# Fitting a helical minibinder to an ester cyclase

How do you grip a surface made mostly of small polar side chains? This site on an ester cyclase from Lacinutrix is rich in Asn, Ser, Thr and Asp, with only scattered hydrophobic residues. A binder has to cover those greasy spots while compensating the polar groups for the water they lose.

The starting design has 69 residues and three helices, and each step modifies the best design so far, the current lead. Every structure and outcome here comes from computation, with nothing measured.

Target sequence: MKHLIYLFLALFVLASCQKDEDTLSKSENSEEHMNALDEDLLRNTIASIAASWNTNDPSLFNSHTSVDIIRNTNGKRAANNQKEYDRTNRQPFLDAFPNFNVAITDTHIVGNIVYTNWTVSGTNIGEYRGNPPTGKDIKLHGISVWTFNDDGKLMQEDAYFDRLSLFQQLGYQEVPPLTQ

Starting binder: MKSVKEKLLEVARFNGNIDETVEKIKSLESQYKESKDPEVKKALANAIELFKEVLKELREEKAKEEKKE

Here is the predicted structure of the unmutated complex.
Amino acid sequence: MKHLIYLFLALFVLASCQKDEDTLSKSENSEEHMNALDEDLLRNTIASIAASWNTNDPSLFNSHTSVDIIRNTNGKRAANNQKEYDRTNRQPFLDAFPNFNVAITDTHIVGNIVYTNWTVSGTNIGEYRGNPPTGKDIKLHGISVWTFNDDGKLMQEDAYFDRLSLFQQLGYQEVPPLTQ
Amino acid sequence: MKSVKEKLLEVARFNGNIDETVEKIKSLESQYKESKDPEVKKALANAIELFKEVLKELREEKAKEEKKE
Repeated sequence: MKHLIYLFLALFVLASCQKDEDTLSKSENSEEHMNALDEDLLRNTIASIAASWNTNDPSLFNSHTSVDIIRNTNGKRAANNQKEYDRTNRQPFLDAFPNFNVAITDTHIVGNIVYTNWTVSGTNIGEYRGNPPTGKDIKLHGISVWTFNDDGKLMQEDAYFDRLSLFQQLGYQEVPPLTQ
Repeated sequence: MKSVKEKLLEVARFNGNIDETVEKIKSLESQYKESKDPEVKKALANAIELFKEVLKELREEKAKEEKKE
């Protein structure tokens, strides 16, 4: 069923490219309109996922992601599905920082792959990674690479941020480097 | 087991969080204006009301502390 739908759409687009000048003009406008709609869909999906964090509403995440979504954080697998994403990633952050806020500050779209810059802020008033609350405010900058499937749902997010900076902002102790 | 509201009201114990709560509300309001999705707008409206309630509590607690001194 999916293959039949994509083959029909691909054939339709190819046929549109062989028409006269007026048809070419209409075909170009249709392609620009379809591209803008696809980009609007991706931007709206990313905004809904950010809103799921900002409102603590997992339904906004679940309706825009694949059930078997993959989350990688700083190059390491953090989740293999929606339930793990919520249990191991989103909910622990929101428990530790109930006023957590993410803002998408820049977005670049290349087909089904989206690159975002973002900022995160919050106040540590809950337990985080087994540590008592510190009362400290945090501000993080990061990037995410978002991979969408053919249905326009997010199937993978690779997020990168400076975790050492996060720990330093929280006041976590570090072992000093050995003297040389 | 604290609810999200109870955790947010605990922020009222940290006087330095008024500015952070104001910025959170501004961010949610900006997202509300930009969203075209009714379910997203509903979630944002609910969150905005919750954080405005938190902000009110933060300001009341700060006023009590200033009166104590």

## 1. Val40→Ala

Val40, on the binder's third helix, rests against target Ser48 and Leu60. Trimming it to alanine is predicted to boost binding greatly, and this becomes the current lead.

Ala40 keeps both contacts. Binder Asp37 gains hydrogen bonds to target Ser48 and His64, and binder Leu44 reaches target Ala51. The smaller side chain probably lets this end of the helix settle closer.

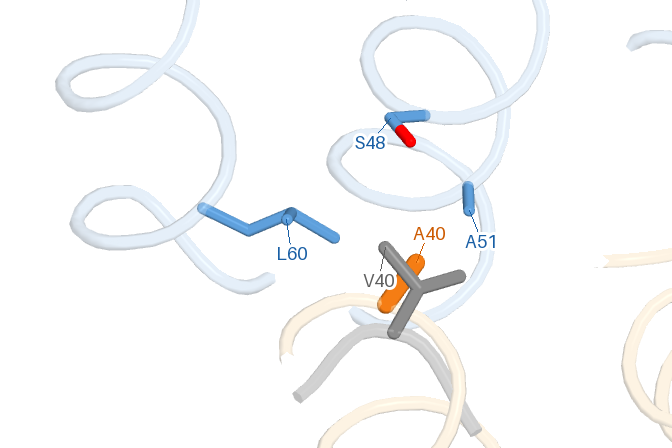
Val40→Ala beside target Ser48, Ala51 and Leu60, with the old side chain gray, the new one orange and target residues blue. Here and below, any dashes link polar atoms that lie close in one sampled model; only those that persist from model to model count as bonds in the text.

## 2. Leu28→Thr, Gln31→Ile, Lys36→Leu

On helix 2, Leu28 and Gln31 both touch target Asn54, the glutamine through a hydrogen bond. Loop residue Lys36 lies against target Asn44. The variant is expected to be a much weaker binder.

No reliable bound arrangement emerges. Isoleucine cannot replace the amide's hydrogen bond, which may contribute, but the three swaps cannot be separated.

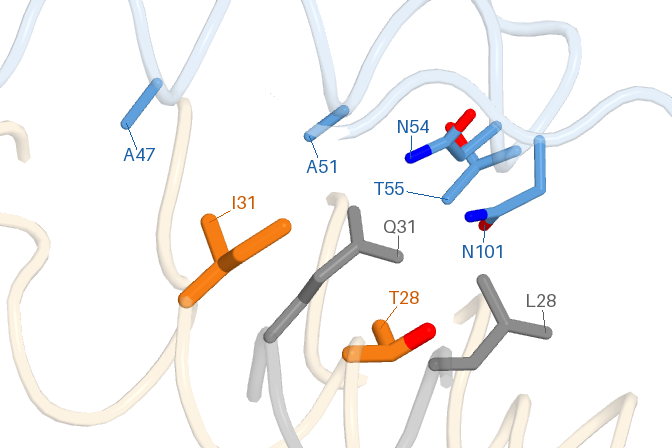
Gln31→Ile and Leu28→Thr, with target residues including Asn54, Thr55 and Asn101.

## 3. Val11→Tyr, Lys24→Asn, Leu28→Thr

Val11 on helix 1 covers target Pro98 and Ile125. On helix 2, Lys24 hydrogen-bonds to the target backbone at Asn54 and Phe100, and Leu28 meets that same Asn54. These swaps are predicted to be severely damaging.

Tyr11 lies against target Thr123 and Ile125, Asn24 only grazes target Asn99 and Asn101, and Thr28 has no lasting partner. Asparagine is probably too short to reach lysine's backbone partners, though the other swaps may also matter.

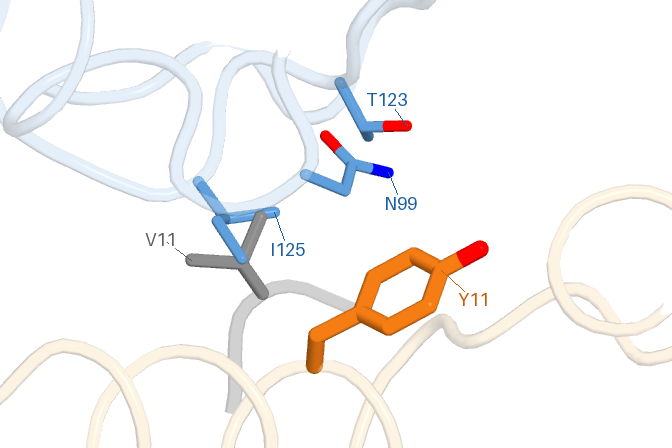
Val11→Tyr near target Asn99, Thr123 and Ile125, with the old binder overlaid on the new pose.

## 4. Phe14→Met, Leu28→Phe, Ala43→Leu

Each helix gets one swap: Phe14 touches target Ile125, Leu28 target Asn54, and Ala43 target Thr55 and Asp57. The combination is predicted to diminish binding sharply.

The binder's placement becomes uncertain. One possibility is that larger hydrophobic groups at positions 28 and 43 crowd a polar surface.

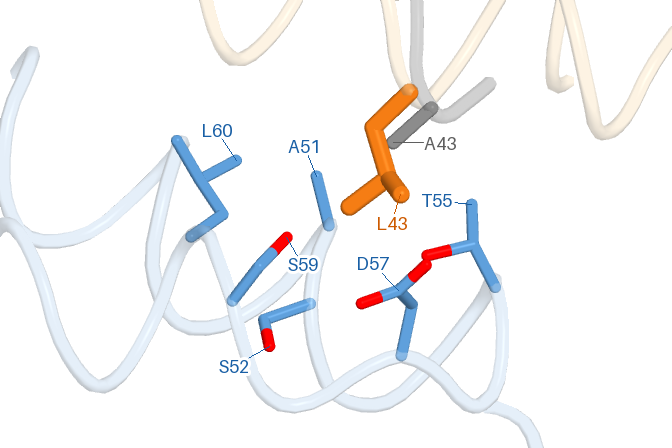
Ala43→Leu among target residues including Thr55, Asp57 and Leu60.

## 5. Ser27→Tyr, Leu28→Thr, Gln31→Val

Along helix 2, Ser27 hydrogen-bonds to target Asn101, while Leu28 and Gln31 engage target Asn54. The result is a far poorer predicted binder.

There is no dependable complex to inspect. Threonine and valine branch at the beta carbon, which helices tend to dislike, and valine also gives up Gln31's hydrogen bond. Either effect could contribute, as could tyrosine's bulk.

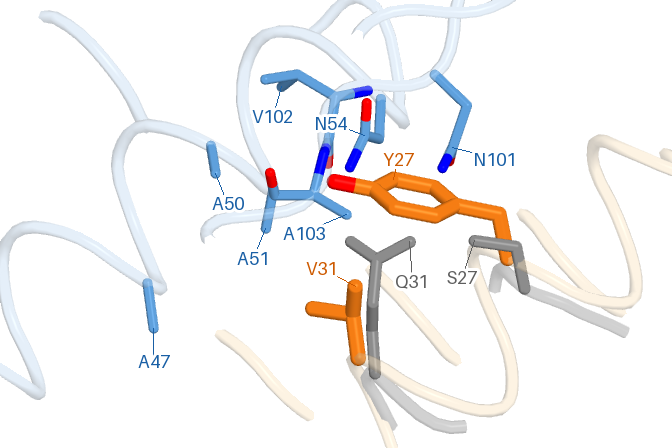
Ser27→Tyr and Gln31→Val overlaid on the earlier pose, near target residues including Asn54 and Asn101.

## 6. Val4→Gln, Phe14→Thr, Ala43→Ser

Val4 on helix 1 has no regular partner, Phe14 leans on target Ile125, and Ala43 faces target Thr55 and Asp57. This set is predicted to be advantageous, and all three swaps join the current lead.

Ser43 keeps its neighbours and adds a hydrogen bond to target Asp57. Thr14 touches target Ile125 and Gly135, and Gln4 brushes target Asn56, while binder Ser27 loses its bond to target Asn101. A small hydroxyl suits a nearby carboxylate, but its share of the gain is unknown.

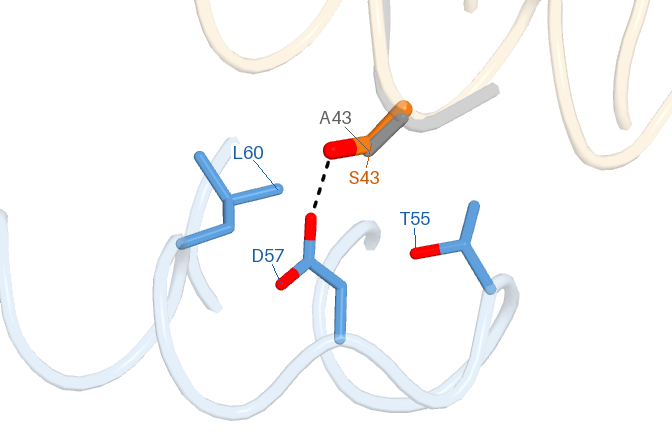
Ala43→Ser beside target Thr55, Asp57 and Leu60.

## 7. Asn15→Pro

Asn15 on helix 1 hydrogen-bonds to target Thr123. Proline is predicted to be tolerated, without displacing the current lead.

Pro15 makes no persistent contact, but binder Asn17 takes over the bond to target Thr123, and Ser27 regains target Asn101. These exchanges may offset the loss.

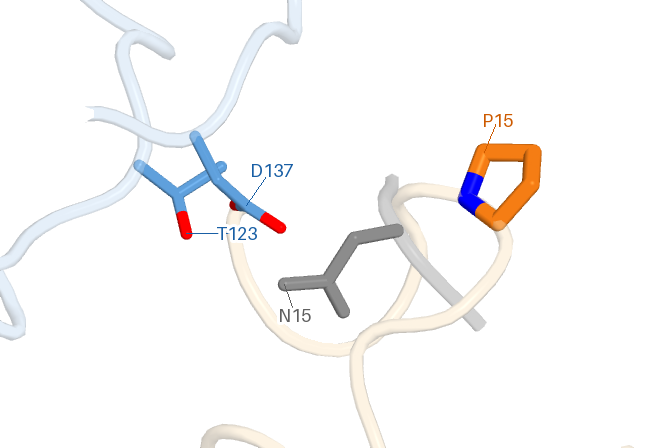
Asn15→Pro near target Thr123 and Asp137.

## 8. Asn15→Asp, Lys24→Val, Ala40→Leu

Asn15 bonds to target Thr123, and Lys24 to target Asn54, Phe100 and Asn101. Ala40 sits against target Ser48 and Leu60. These swaps are expected to hurt badly.

The modelled binder finds no convincing position. Valine cannot make lysine's hydrogen bonds, and leucine adds bulk where trimming helped in step 1, so both are plausible causes.

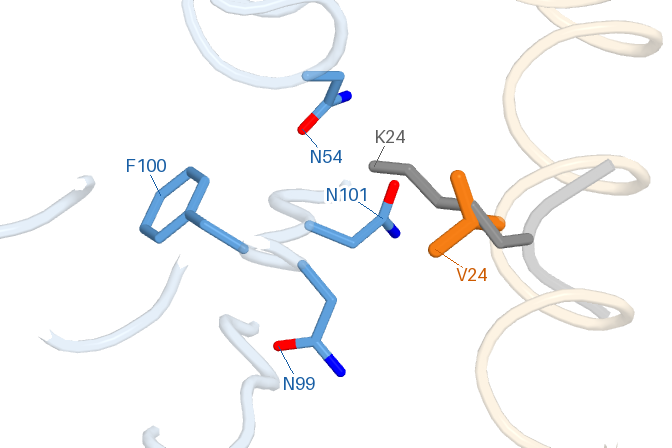
Lys24→Val overlaid on the earlier pose, with target Asn54, Asn99, Phe100 and Asn101.

## 9. Glu20→Lys

Glu20 on helix 2 sits close to another negative charge, target Asp137. Reversing its charge leaves predicted binding about the same, so the current lead stays.

Lys20 does form a salt bridge with target Asp137, and binder Asn15 bonds there too. Such a pair may earn little because water already stabilizes both charges.

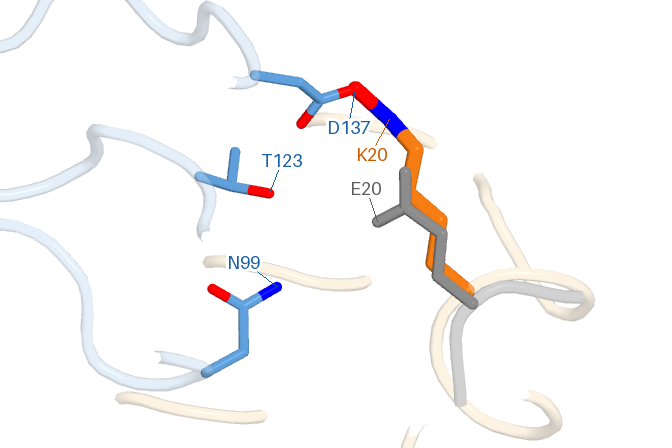
Glu20→Lys with target Asn99, Thr123 and Asp137.

## 10. Ala12→Gly, Asn15→Pro, Glu20→Ala

Ala12 on helix 1 has no stable contact, Asn15 bonds to target Thr123, and Glu20 neighbours target Asp137. The trio is predicted to be tolerated but is not carried forward.

Gly12 and Pro15 hold no target partner, and Ala20 skims target Asn99. Binder Ser27 and Phe51 pick up target Asn101 and Asn99 respectively, perhaps balancing the lost bond.

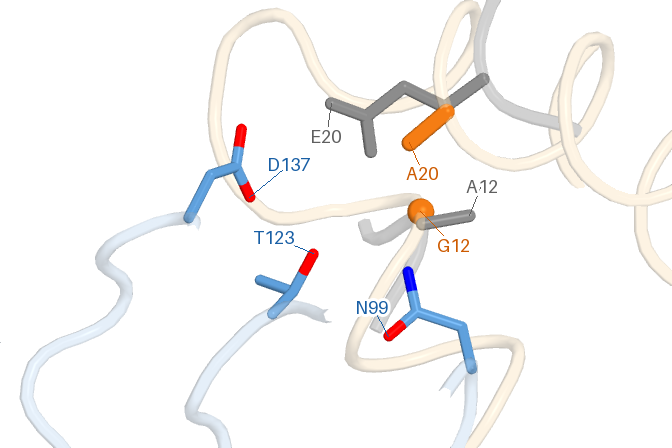
Glu20→Ala and Ala12→Gly with target Asn99, Thr123 and Asp137.

## 11. Asn15→Asp, Lys24→Pro, Glu39→Asp

Asn15 bonds to target Thr123, and Lys24 to target Asn54, Phe100 and Asn101. Glu39 on helix 3 lies along target Leu60 and bonds to Ser63 there. This variant is expected to be a weaker binder.

All those hydrogen bonds disappear. Asp15 approaches the like-charged target Asp137, Pro24 rests on target Asn99 and Asn101, and the shorter Asp39 hardly reaches target Leu60. Gains elsewhere, including a bond from Gln4 to the backbone of target Pro98, apparently fall short of compensating.

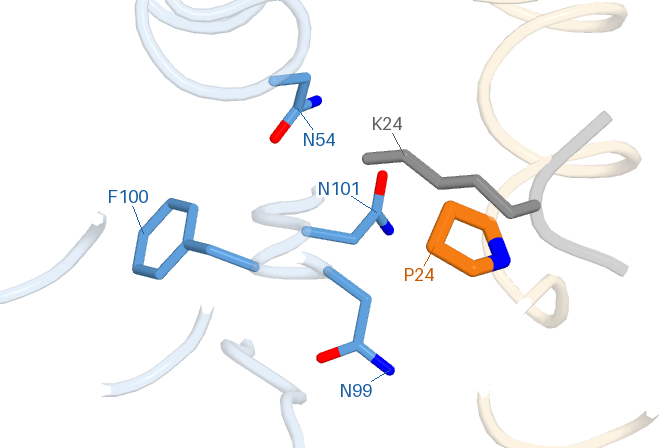
Lys24→Pro beside target Asn54, Asn99, Phe100 and Asn101.

## 12. Leu28→Thr, Gln31→Asn, Asp37→Leu, Ser43→Asn

Leu28 lightly touches target Asn54 and Thr55. The others make hydrogen bonds: Gln31 to target Asn54, loop residue Asp37 to target Ser48 and His64, and Ser43 to target Asp57. Together the swaps are predicted to be highly damaging.

The complex is too uncertain to assign contacts. Leucine cannot supply aspartate's bonds, and even polar replacements may have the wrong reach.

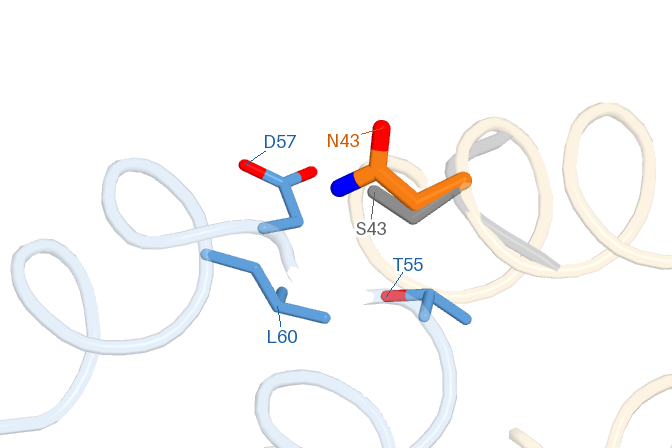
Ser43→Asn overlaid on the earlier pose, beside target Thr55, Asp57 and Leu60.

## 13. Val11→Ala, Glu20→Arg, Asp37→Pro

Val11 nestles among target Pro98, Asn99, Thr123 and Ile125. Glu20 is near target Asp137, and Asp37 bonds to target Ser48 and His64. The changes are predicted to diminish binding.

Arg20 gains a salt bridge to target Asp137 and a bond to target Thr123. However, Ala11 retains only target Ile125, and Pro37 trades its hydrogen bonds for contact with target Asn44. The losses seem to outweigh the new charge pair.

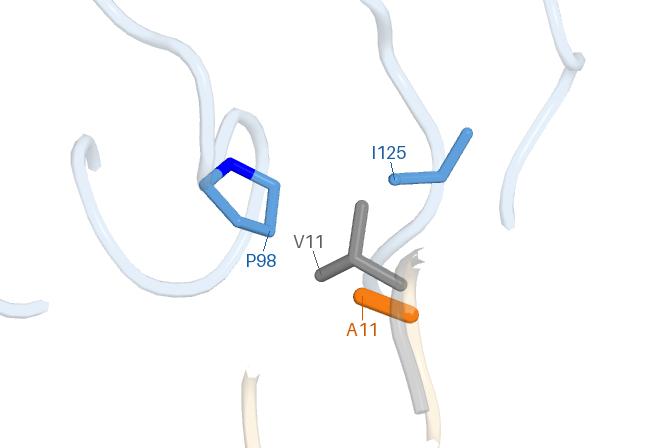
Val11→Ala near target Pro98 and Ile125, with the old binder overlaid on the new pose.

## 14. Ser3→Thr

Ser3 precedes helix 1 and has no consistent target contact. The swap is predicted to be neutral, and the current lead stands. Thr3 is equally unengaged, which probably explains why.

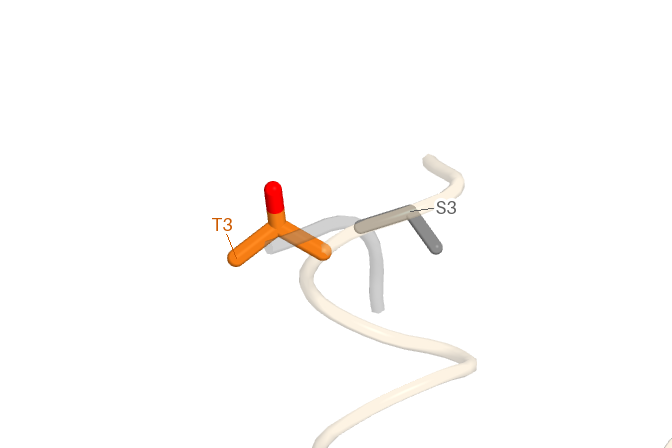
Ser3→Thr, with no target residue close enough to show.

## 15. Ser3→Thr, Glu20→Lys, Leu44→Tyr, Phe51→Tyr

Ser3 and helix 3's Phe51 lack steady partners, Glu20 lies near target Asp137, and Leu44 covers target Ala51 and Thr55. This combination is expected to help and becomes the current lead.

Tyr44 covers the same residues, Tyr51 brushes target Pro98 and Asn99, and neither Thr3 nor Lys20 holds a contact. Binder Lys24 shifts its backbone bonding to target Asn99, and Gln31 adds a bond to target Asn101.

The first two swaps were each neutral alone, which points tentatively to the tyrosines. Their hydroxyl-tipped rings could suit a partly polar surface, but neither is tested separately.

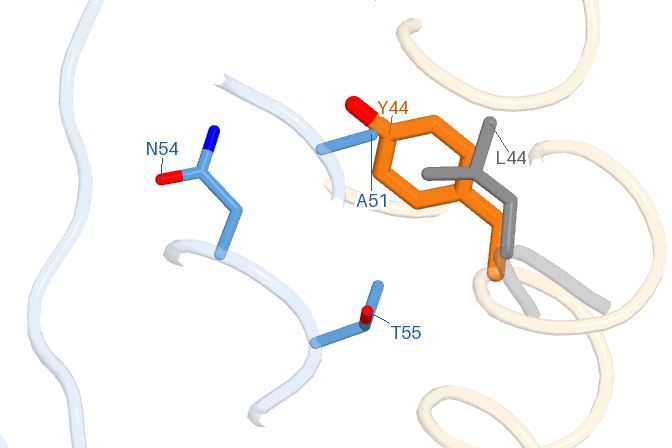
Leu44→Tyr beside target Ala51, Asn54 and Thr55.

## What this target wants

The best design comes from step 15 and is a far better predicted binder than the start. It carries the swaps from steps 1, 6 and 15.

Final binder: MKTQKEKLLEVARTNGNIDKTVEKIKSLESQYKESKDPEAKKSYANAIELYKEVLKELREEKAKEEKKE

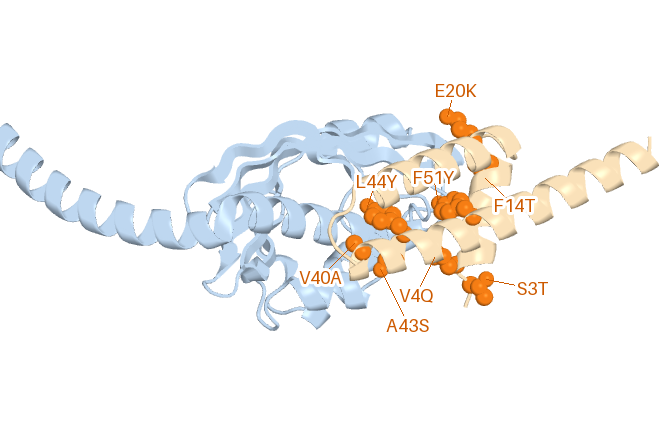
The final complex, with the target pale blue, the binder pale orange and side chains that differ from the start as orange spheres.

The predictions favor small side chains where helix 3 meets the target. Ala40 against target Leu60 is the clearest case, being the only gain from a lone swap. Ser43 offers a hydroxyl to target Asp57, while position 44 has room for an aromatic ring over target Ala51 and Thr55. On helix 1, Val11 supplies compact hydrophobic contact with target Pro98 and Ile125.

They also favor polar groups with suitable reach: Lys24 to the target backbone, Gln31 to target Asn54 and Asn101, and Asp37 to target Ser48 and His64. Every variant replacing one of these, or binder Leu28, fares worse, although always alongside other swaps.

On this modelled evidence, avoid leucine at binder positions 40 and 43, avoid stripping the hydrogen-bonding side chains from helix 2 and the following loop, and expect little from a salt bridge to target Asp137 alone.